# Nanobody substitutions against a Micrococcales electron transfer flavoprotein domain

The target was an electron transfer flavoprotein alpha subunit C-terminal domain-containing protein from Micrococcales.

Target sequence: MLERVPHASDGRPSLADATIVVAGGRGLEGDLSPVRALADALGGAVGATRDIVEEGWIGHETMVGQTGTMIAPRLYVGAGISGAPHHRLGMQAAEVIVAINLDADAPIMEIADVAIVGDAAAVLTQVVDALAARRAH

Starting nanobody, numbered sequentially along the chain: QVQLQESGGGLVQAGGSLRLSCAASGSISPFVRMGWYRQAPGKLRELVAAIYKSGRAYYADSVKGRFTISRDNAKNTVYLQMNSLKAEDTAVYYCNAVRDGPYSSDNYWGQGTQVTVSS

Modelled complex:
């Protein structure tokens, strides 16, 4: 059993090696499209919390945390993620942590370098549109 | 072959109301998210309102209290009730629907409907 085949079935960088990770959680209510869009715009990998992987919203290769992939990107963007201990242990080594959550008191907000209280899909969509506008110049 | 068809746009005086509708055809399953974006000439497209399959809604600050989004999952249709319209609301309004899967997302867009608010 050796042929190993790349785990990144989505064509993005491998989660373990990515310099940029954009991750989604239950707060996205099943809409991961803004996470995927921002990851593509930044050339990053997509991550996810264990609970949404277990719900089948996204594949197992995206799971960040002690029970998934331990990551240390230069940039981690977490959207709709509360920050369970096993998840935080898997990503807290990131150089810059951006967290977007409706709940200002979510544990991940406490370790974020930039914490944004807001609807994650709306915030990420605005960022993607702004990046596209800058590249059009 | 999912297609989105907007209706309900037009010309209205400031302070007036319009109701936009967007019906999705070609899919029997509800979308995880439906919503409305708008774009005025020379401006970035902006999210106006969105509604999830759960019924939770998001509104841009500029429209809170004036606009109401709703959806009928059985008809795959999203509505935007726009009250107390202002000149600043003038834009092309686009319907958006999202179906998401483990590896990719399908975003569907309507062709847009013009809303013009005269003062």
């Amino acid at each position: 059993m050796l042929e190993r085949v790349p785990h990144a079935s989505d064509g993005r960088p491998s989660l373990a090696d990515a310099t940029i990770v954009v991750a989604g959680g239950r707060g996205l209510e099943g809409d991961l499209s803004p996470v995927r869009a921002l990851a593509d715009a930044l050339g990053g990998a997509v991550g996810a919390t264990r609970d949404i992987v277990e719900e089948g919203w996204i594949g197992h290769e995206t799971m960040v945390g002690q029970t998934g992939t331990m990551i240390a990107p230069r940039l981690y963007v977490g959207a709709g993620i509360s920050g369970a201990p096993h998840h935080r242990l898997g990503m807290q080594a990131a150089e810059v942590i951006v967290a977007i959550n409706l709940d200002a008191d979510a544990p991940i907000m406490e370790i974020a370098d930039v914490a944004i209280v807001g609807d994650a899909a709306a915030v990420l969509t605005q960022v993607v549109d702004a990046l596209a506008a800058r590249r059009a110049h | 072959q999912v297609q989105l068809q907007e209706s309900g746009g037009g010309l209205v005086q400031a302070g007036g109301s319009l109701r936009l509708s967007c019906a999705a055809s070609g899919s029997i399953s509800p979308f995880v998210r439906m919503g409305w974006y708008r774009q005025a000439p020379g401006k970035l497209r902006e999210l106006v309102a969105a509604i999830y399959k759960s019924g939770r809604a998001y509104y841009a600050d500029s429209v809170k209290g004036r606009f109401t989004i709703s959806r009928d999952n059985a008809k795959n249709t999203v509505y935007l009730q726009m009250n107390s319209l202002k000149a600043e609301d003038t834009a092309v309004y686009y319907c958006n629907a999202v179906r998401d899967g483990p590896y990719s997302s399908d975003n569907y867009w309507g062709q847009g409907t013009q809303v013009t608010v005269s003062s």

All structures and binding outcomes described here were computed, and none was measured in an experiment.

1. Changing the nanobody's Ser104 to Ile and Ser105 to Gln, both in CDR3, reduced predicted binding, so the starting design remained the incumbent. Ser105 had rested against target Ser33 and hydrogen-bonded to target Arg36, which Ser104 only grazed. The variant could not be placed reliably. Larger side chains may have crowded this spot.

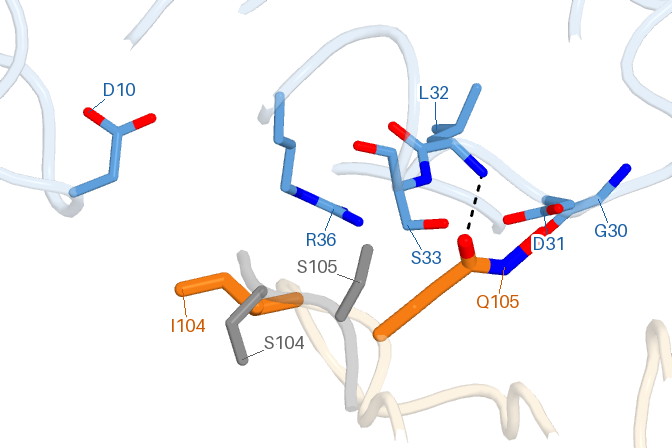
Ser104 to Ile and Ser105 to Gln, with old side chains gray, new ones orange and target residues, including Ser33 and Arg36, blue. Throughout, dashed lines are the polar contacts of just the one model drawn; only those that persist from model to model count as bonds in the text.

2. A variant combining Arg56 to Phe in CDR2 with Asp100 to Gly in CDR3 ranked lower than the incumbent. The substitutions removed the charges behind salt bridges from Arg56 to target Glu29 and from Asp100 to target Arg36, a plausible reason why no dependable pose emerged.

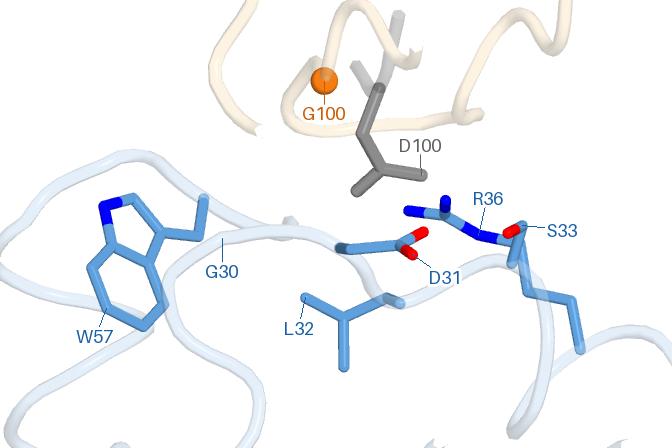
Asp100 to Gly, beside target Asp31, Leu32 and Arg36.

3. On its own, Arg56 to Phe was inferior by the score. This substitution was enough to leave the pose uncertain even with Asp100 intact. Arginine had both packed against target Glu29 and paired with its charge, and a phenyl ring was presumably a poor partner for that carboxylate.

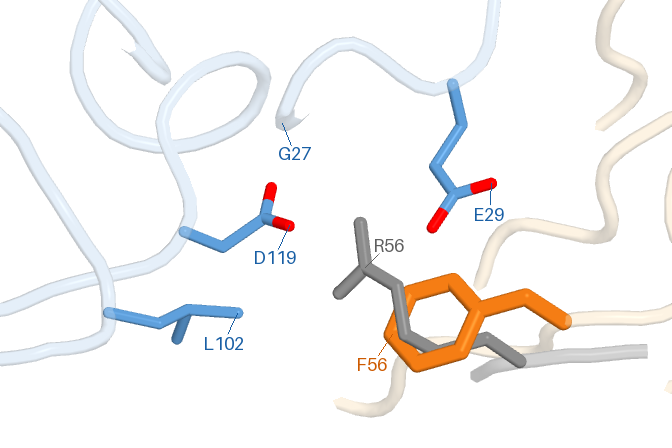
Arg56 to Phe, near target Glu29 and Asp119.

4. With Gly101 to Arg in CDR3, predicted affinity increased, and the variant became the incumbent. Both residues hydrogen-bonded to target Arg36 through the backbone, and the new side chain added no contact, while Asp100 lost its hydrogen bond to the backbone of target Leu32. The contacts did not explain the gain, though replacing glycine may have stiffened the loop.

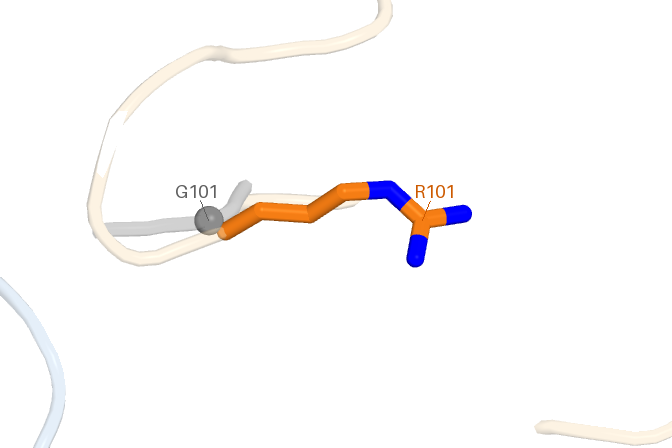
Gly101 to Arg, with no target residue close enough to be drawn.

5. Arg101 to Gln, Tyr103 to Thr and Ser104 to Gly, all in CDR3, together reduced predicted binding. In the incumbent, Arg101 held target Arg36 through its backbone, and the other two residues only brushed the target. The variant had no trustworthy pose, and such modest side-chain contacts offered little explanation.

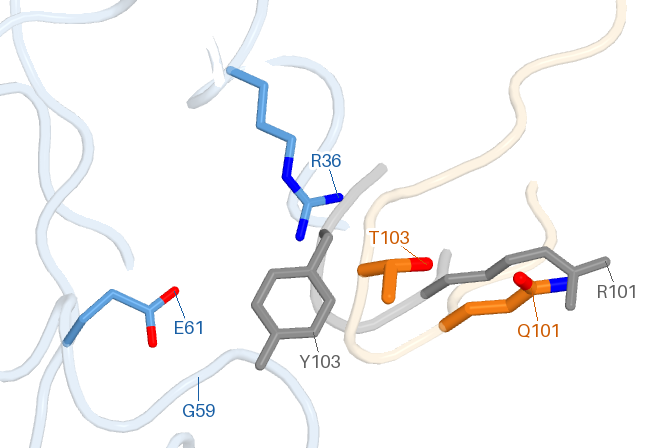
Arg101 to Gln and Tyr103 to Thr, with target Arg36, Gly59 and Glu61.

6. Pro30 to Ser and Val32 to Thr in CDR1, with Arg56 to Lys in CDR2, ranked far higher, and all three were carried forward. Thr32 stayed against target Asp31 and added a hydrogen bond that valine could not make. Lys56 kept the salt bridge to target Glu29, though not the one arginine had also made to target Asp119 in the incumbent. Position 30 had no persistent contact either way. As the pose shifted, Arg33 gained a hydrogen bond to target Ser33, Asp100 packed against target Asp31 and regained its bond to target Leu32, and Ser105 lost its hold on target Ser33 and Arg36. Better overall seating may have been responsible, but no single substitution could be credited.

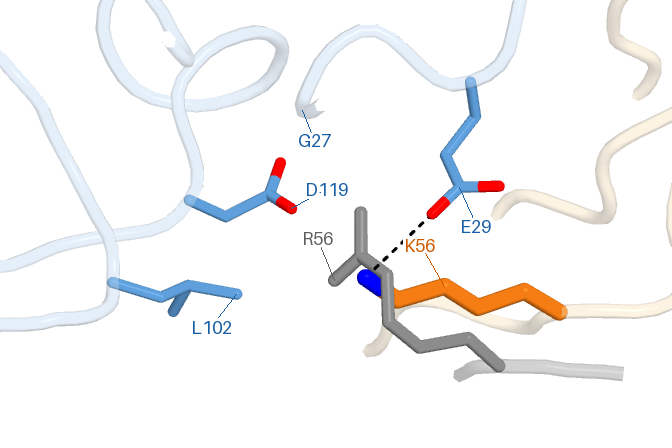
Arg56 to Lys, near target Glu29 and Asp119.

7. For Tyr52 to Pro and Tyr58 to Ile in CDR2, plus Tyr103 to His in CDR3, predicted affinity decreased sharply. Tyr52 had lain against target Glu29, and Tyr58 against target Asp119 and Ala122. Tyr103 by now covered target Gly59 and Glu61, with a hydrogen bond to Glu61 and a backbone one to target His7. Replacing all three tyrosines probably cost too much packing, and no reliable pose was found.

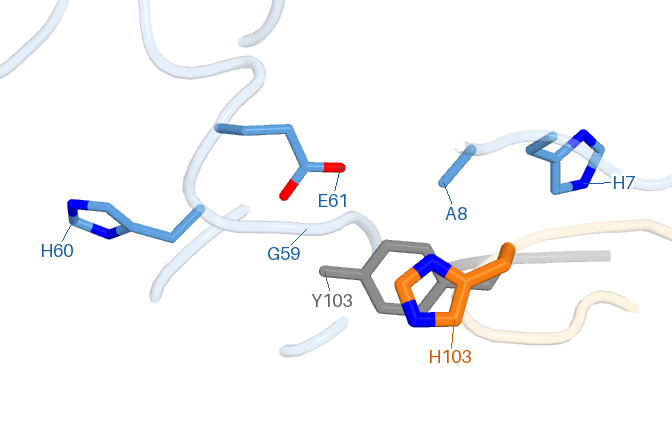
Tyr103 to His, laid onto the earlier design's pose, with target His7, Gly59 and Glu61.

8. Ala57 to Thr in CDR2 and Arg99 to Leu in CDR3 improved predicted binding, and both entered the incumbent. Neither position touched the target consistently, before or after. Elsewhere, Asp100 gained a hydrogen bond to the backbone of target Ser33, while those from Thr32, Arg33 and Ser104 to target Asp31, Ser33 and His7, respectively, disappeared. The contacts left the gain unexplained, suggesting an indirect effect on the loops.

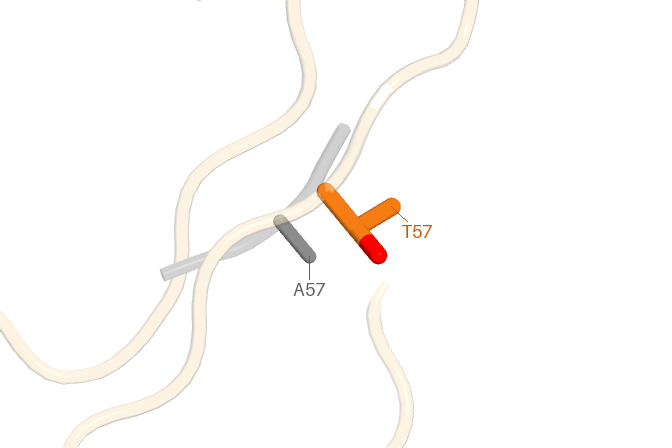
Ala57 to Thr, with no target residue near enough to show.

9. The CDR3 pair Asp100 to Tyr and Pro102 to Met ranked far lower. Asp100 had hydrogen-bonded to the backbone of target Leu32 and Ser33 while pairing with target Arg36, a role well suited to a short carboxylate. Pro102 had sat against target Trp57 and Ile58. The variant's placement was uncertain, and either substitution could have been responsible.

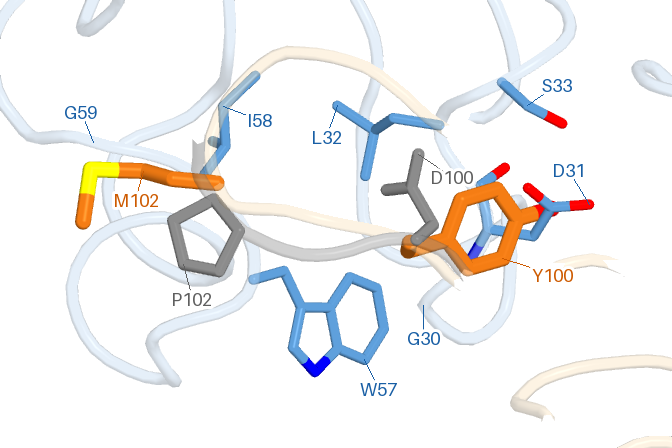
Asp100 to Tyr and Pro102 to Met, laid onto the earlier pose, with target Leu32, Ser33, Trp57 and Ile58.

10. With Tyr103 to Leu and Ser105 to Tyr in CDR3, predicted binding was greatly reduced. Leucine could not reproduce the hydrogen bond from Tyr103 to target Glu61, and a bulky ring may not have fitted where Ser105 skimmed target Ser33 and Arg36. Without a credible pose, both explanations remained tentative.

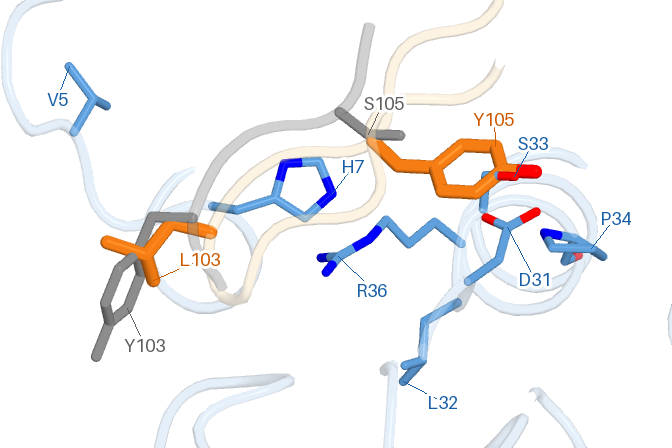
Tyr103 to Leu and Ser105 to Tyr, laid onto the earlier pose, with target His7, Ser33 and Arg36.

11. The single CDR2 substitution Tyr52 to Leu was far inferior by the score. Tyr52 had simply packed against target Glu29, yet without it the nanobody found no settled position. A flat aromatic face probably suited that spot much better than a branched aliphatic group.

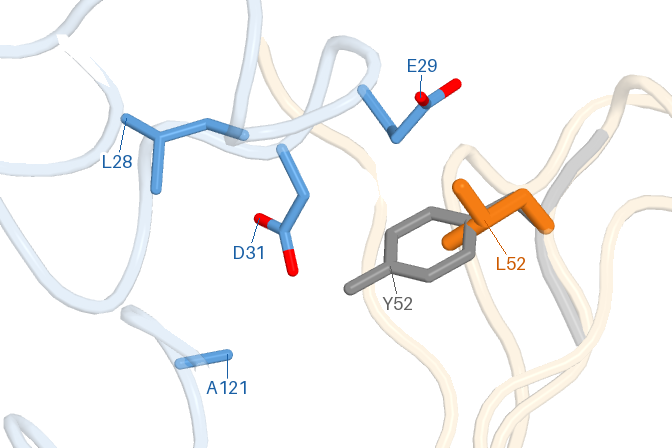
Tyr52 to Leu, laid onto the earlier pose, near target Leu28 and Glu29.

12. Pairing Arg33 to Ile in CDR1 with Tyr52 to Leu decreased predicted affinity steeply. Isoleucine could not replace the salt bridge from Arg33 to target Asp31, and the pose was unresolved. Since Leu52 alone had already caused a large drop, the cost of changing Arg33 could not be separated.

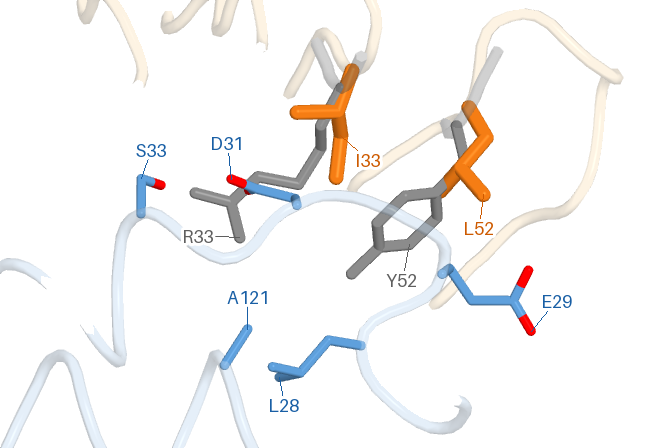
Arg33 to Ile and Tyr52 to Leu, laid onto the earlier pose, with target Glu29 and Asp31.

13. Tyr52 to His with Asp100 to Tyr ranked far below the incumbent. The ring that had met target Glu29 became smaller and more polar, and the carboxylate that had engaged target Arg36 was gone. No convincing pose resulted. Both variants carrying Tyr100 had fared badly, although neither isolated it.

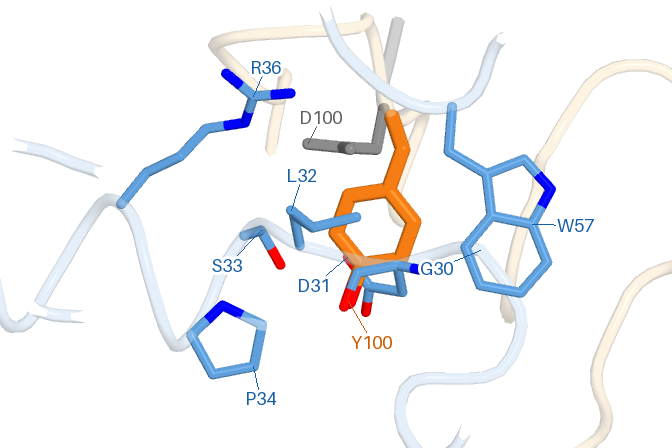
Asp100 to Tyr, laid onto the earlier pose, beside target Leu32, Ser33 and Arg36.

14. Thr32 to Arg in CDR1, with Val98 to Asn and Ser105 to Gln in CDR3, reduced predicted binding by a wide margin. Thr32 had fitted against target Gly30 and Asp31, with Val98 also touching that aspartate, whereas Ser105 was peripheral. A long arginine or a polar asparagine may have upset this close packing, but the pose was too uncertain to tell.

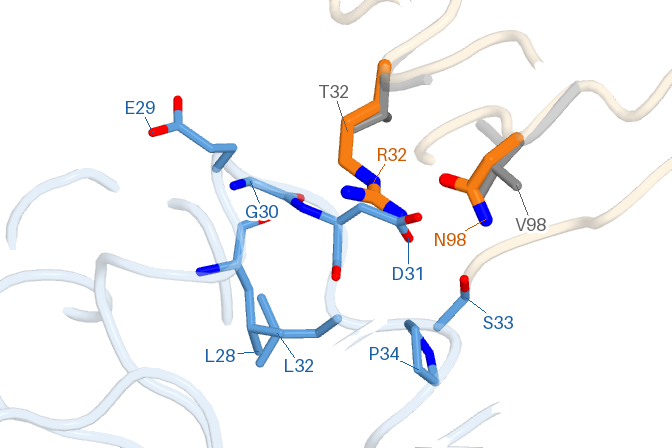
Thr32 to Arg and Val98 to Asn, laid onto the earlier pose, with target Gly30 and Asp31.

15. The variant with Thr32 to Ser, Pro102 to Arg and Tyr103 to Gly was much inferior by the score. It adopted a different pose, in which Ser32 hydrogen-bonded to target Arg36, and Arg102 touched target Gly56 and bonded to the backbone of target Glu54. Gly103 made only glancing contact. The new bonds apparently did not compensate for the packing that Thr32, Pro102 and Tyr103 had supplied.

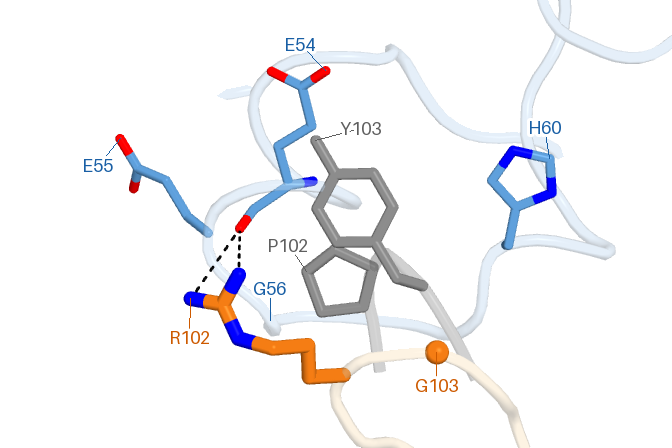
Pro102 to Arg and Tyr103 to Gly, with the old binder laid onto the new pose, near target Glu54, Gly56 and His60.

16. After Val98 to Tyr and Pro102 to Leu in CDR3, predicted affinity decreased greatly. Val98 had packed against target Asp31, and Pro102 against target Trp57 and Ile58. The variant could not be positioned with confidence. Both replacements offered more hydrophobic surface, so compact shape or proline's rigidity may have mattered more.

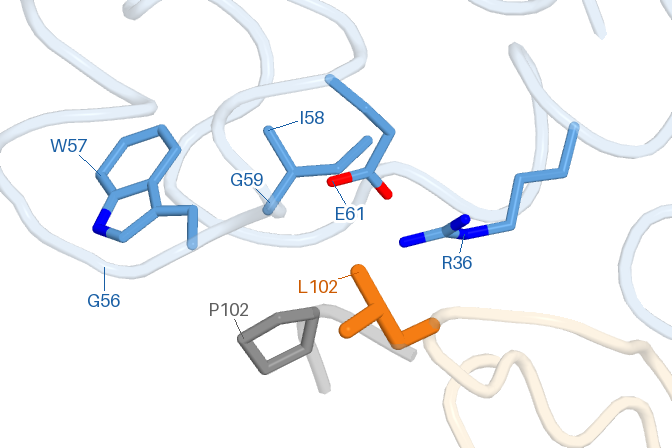
Pro102 to Leu, beside target Trp57 and Ile58.

17. Arg33 to Lys, Ser54 to Leu and Asp100 to Ser, one in each CDR, ranked much lower. Lys33 preserved the salt bridge to target Asp31 but not arginine's packing, and Leu54 found no steady partner where serine had grazed target Glu29. Ser100 only brushed the target from Gly30 to Ser33, without aspartate's hydrogen bonds or salt bridge, and Pro102 lost contact with target Trp57. Position 100 seemed the likeliest cause, though it was not isolated.

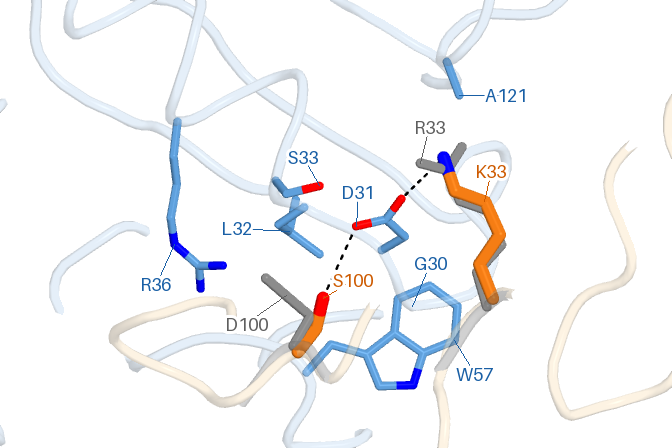
Asp100 to Ser and Arg33 to Lys, with target Asp31, Leu32, Ser33 and Arg36.

18. Tyr52 to Phe, Asp100 to Glu and Tyr103 to Gln reduced predicted binding. Phe52 still lay against target Glu29. Glu100 kept the salt bridge to target Arg36 and the bond to the target backbone at Leu32, but not at Ser33. Gln103 made a backbone hydrogen bond to target Arg36 in place of tyrosine's contacts with target Gly59 and Glu61. Pro102 left target Trp57, while Leu44, Leu47 and Ser105 gained packing. Retaining a six-membered ring and an acid may explain why the drop was milder than in trial 13.

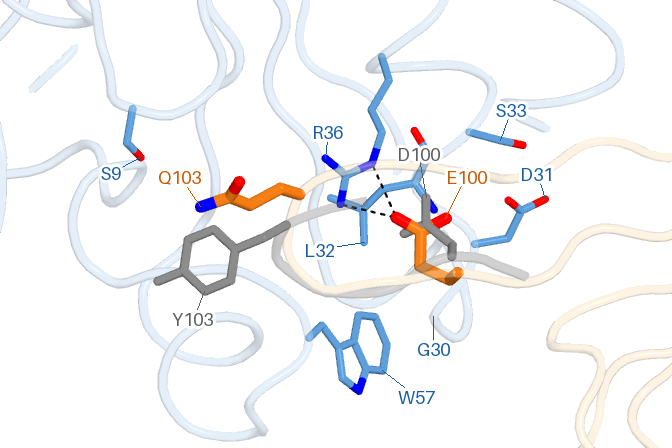
Asp100 to Glu and Tyr103 to Gln, with target Leu32, Ser33, Arg36 and Trp57.

The best design was the variant from trial 8, carrying Pro30 to Ser, Val32 to Thr, Arg56 to Lys, Ala57 to Thr, Arg99 to Leu and Gly101 to Arg. It ranked far higher than the start, and its interface was predicted with confidence.

Final sequence: QVQLQESGGGLVQAGGSLRLSCAASGSISSFTRMGWYRQAPGKLRELVAAIYKSGKTYYADSVKGRFTISRDNAKNTVYLQMNSLKAEDTAVYYCNAVLDRPYSSDNYWGQGTQVTVSS

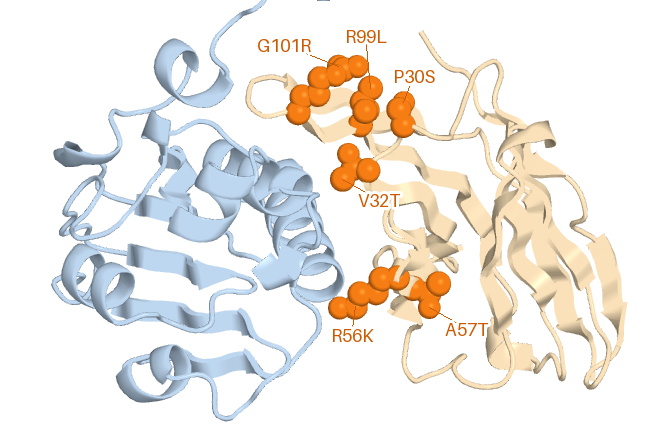
The whole final complex, with the target pale blue, the binder pale orange and side chains that differ from the start as orange spheres.

The predictions favored a binder that surrounded the target's acidic Glu29 to Asp31 loop with positive charge and close packing. Lys56 and an aromatic ring at position 52 met target Glu29, while Arg33 and the compact Thr32 and Val98 met target Asp31. In CDR3, they favored Asp100 for engaging target Arg36 and the nearby backbone, despite the like charge of target Asp31. Pro102 suited target Trp57 and Ile58, and Tyr103 suited target Gly59 and Glu61. Tyr58 and the untested framework residues Tyr37, Leu44, Arg45 and Leu47 lined the target from Asp119 to Ala130, with Arg45 pairing with target Asp129.

The clearest substitutions to avoid were Arg56 to Phe and Tyr52 to Leu, each tested alone. Variants that replaced Asp100, Pro102 or Tyr103, or enlarged position 98 or 105, also ranked lower, though always with other changes present. Predicted gains came from variants that kept the charge pairs with target Glu29, Asp31 and Arg36 while making conservative changes at the interface or altering side chains outside it.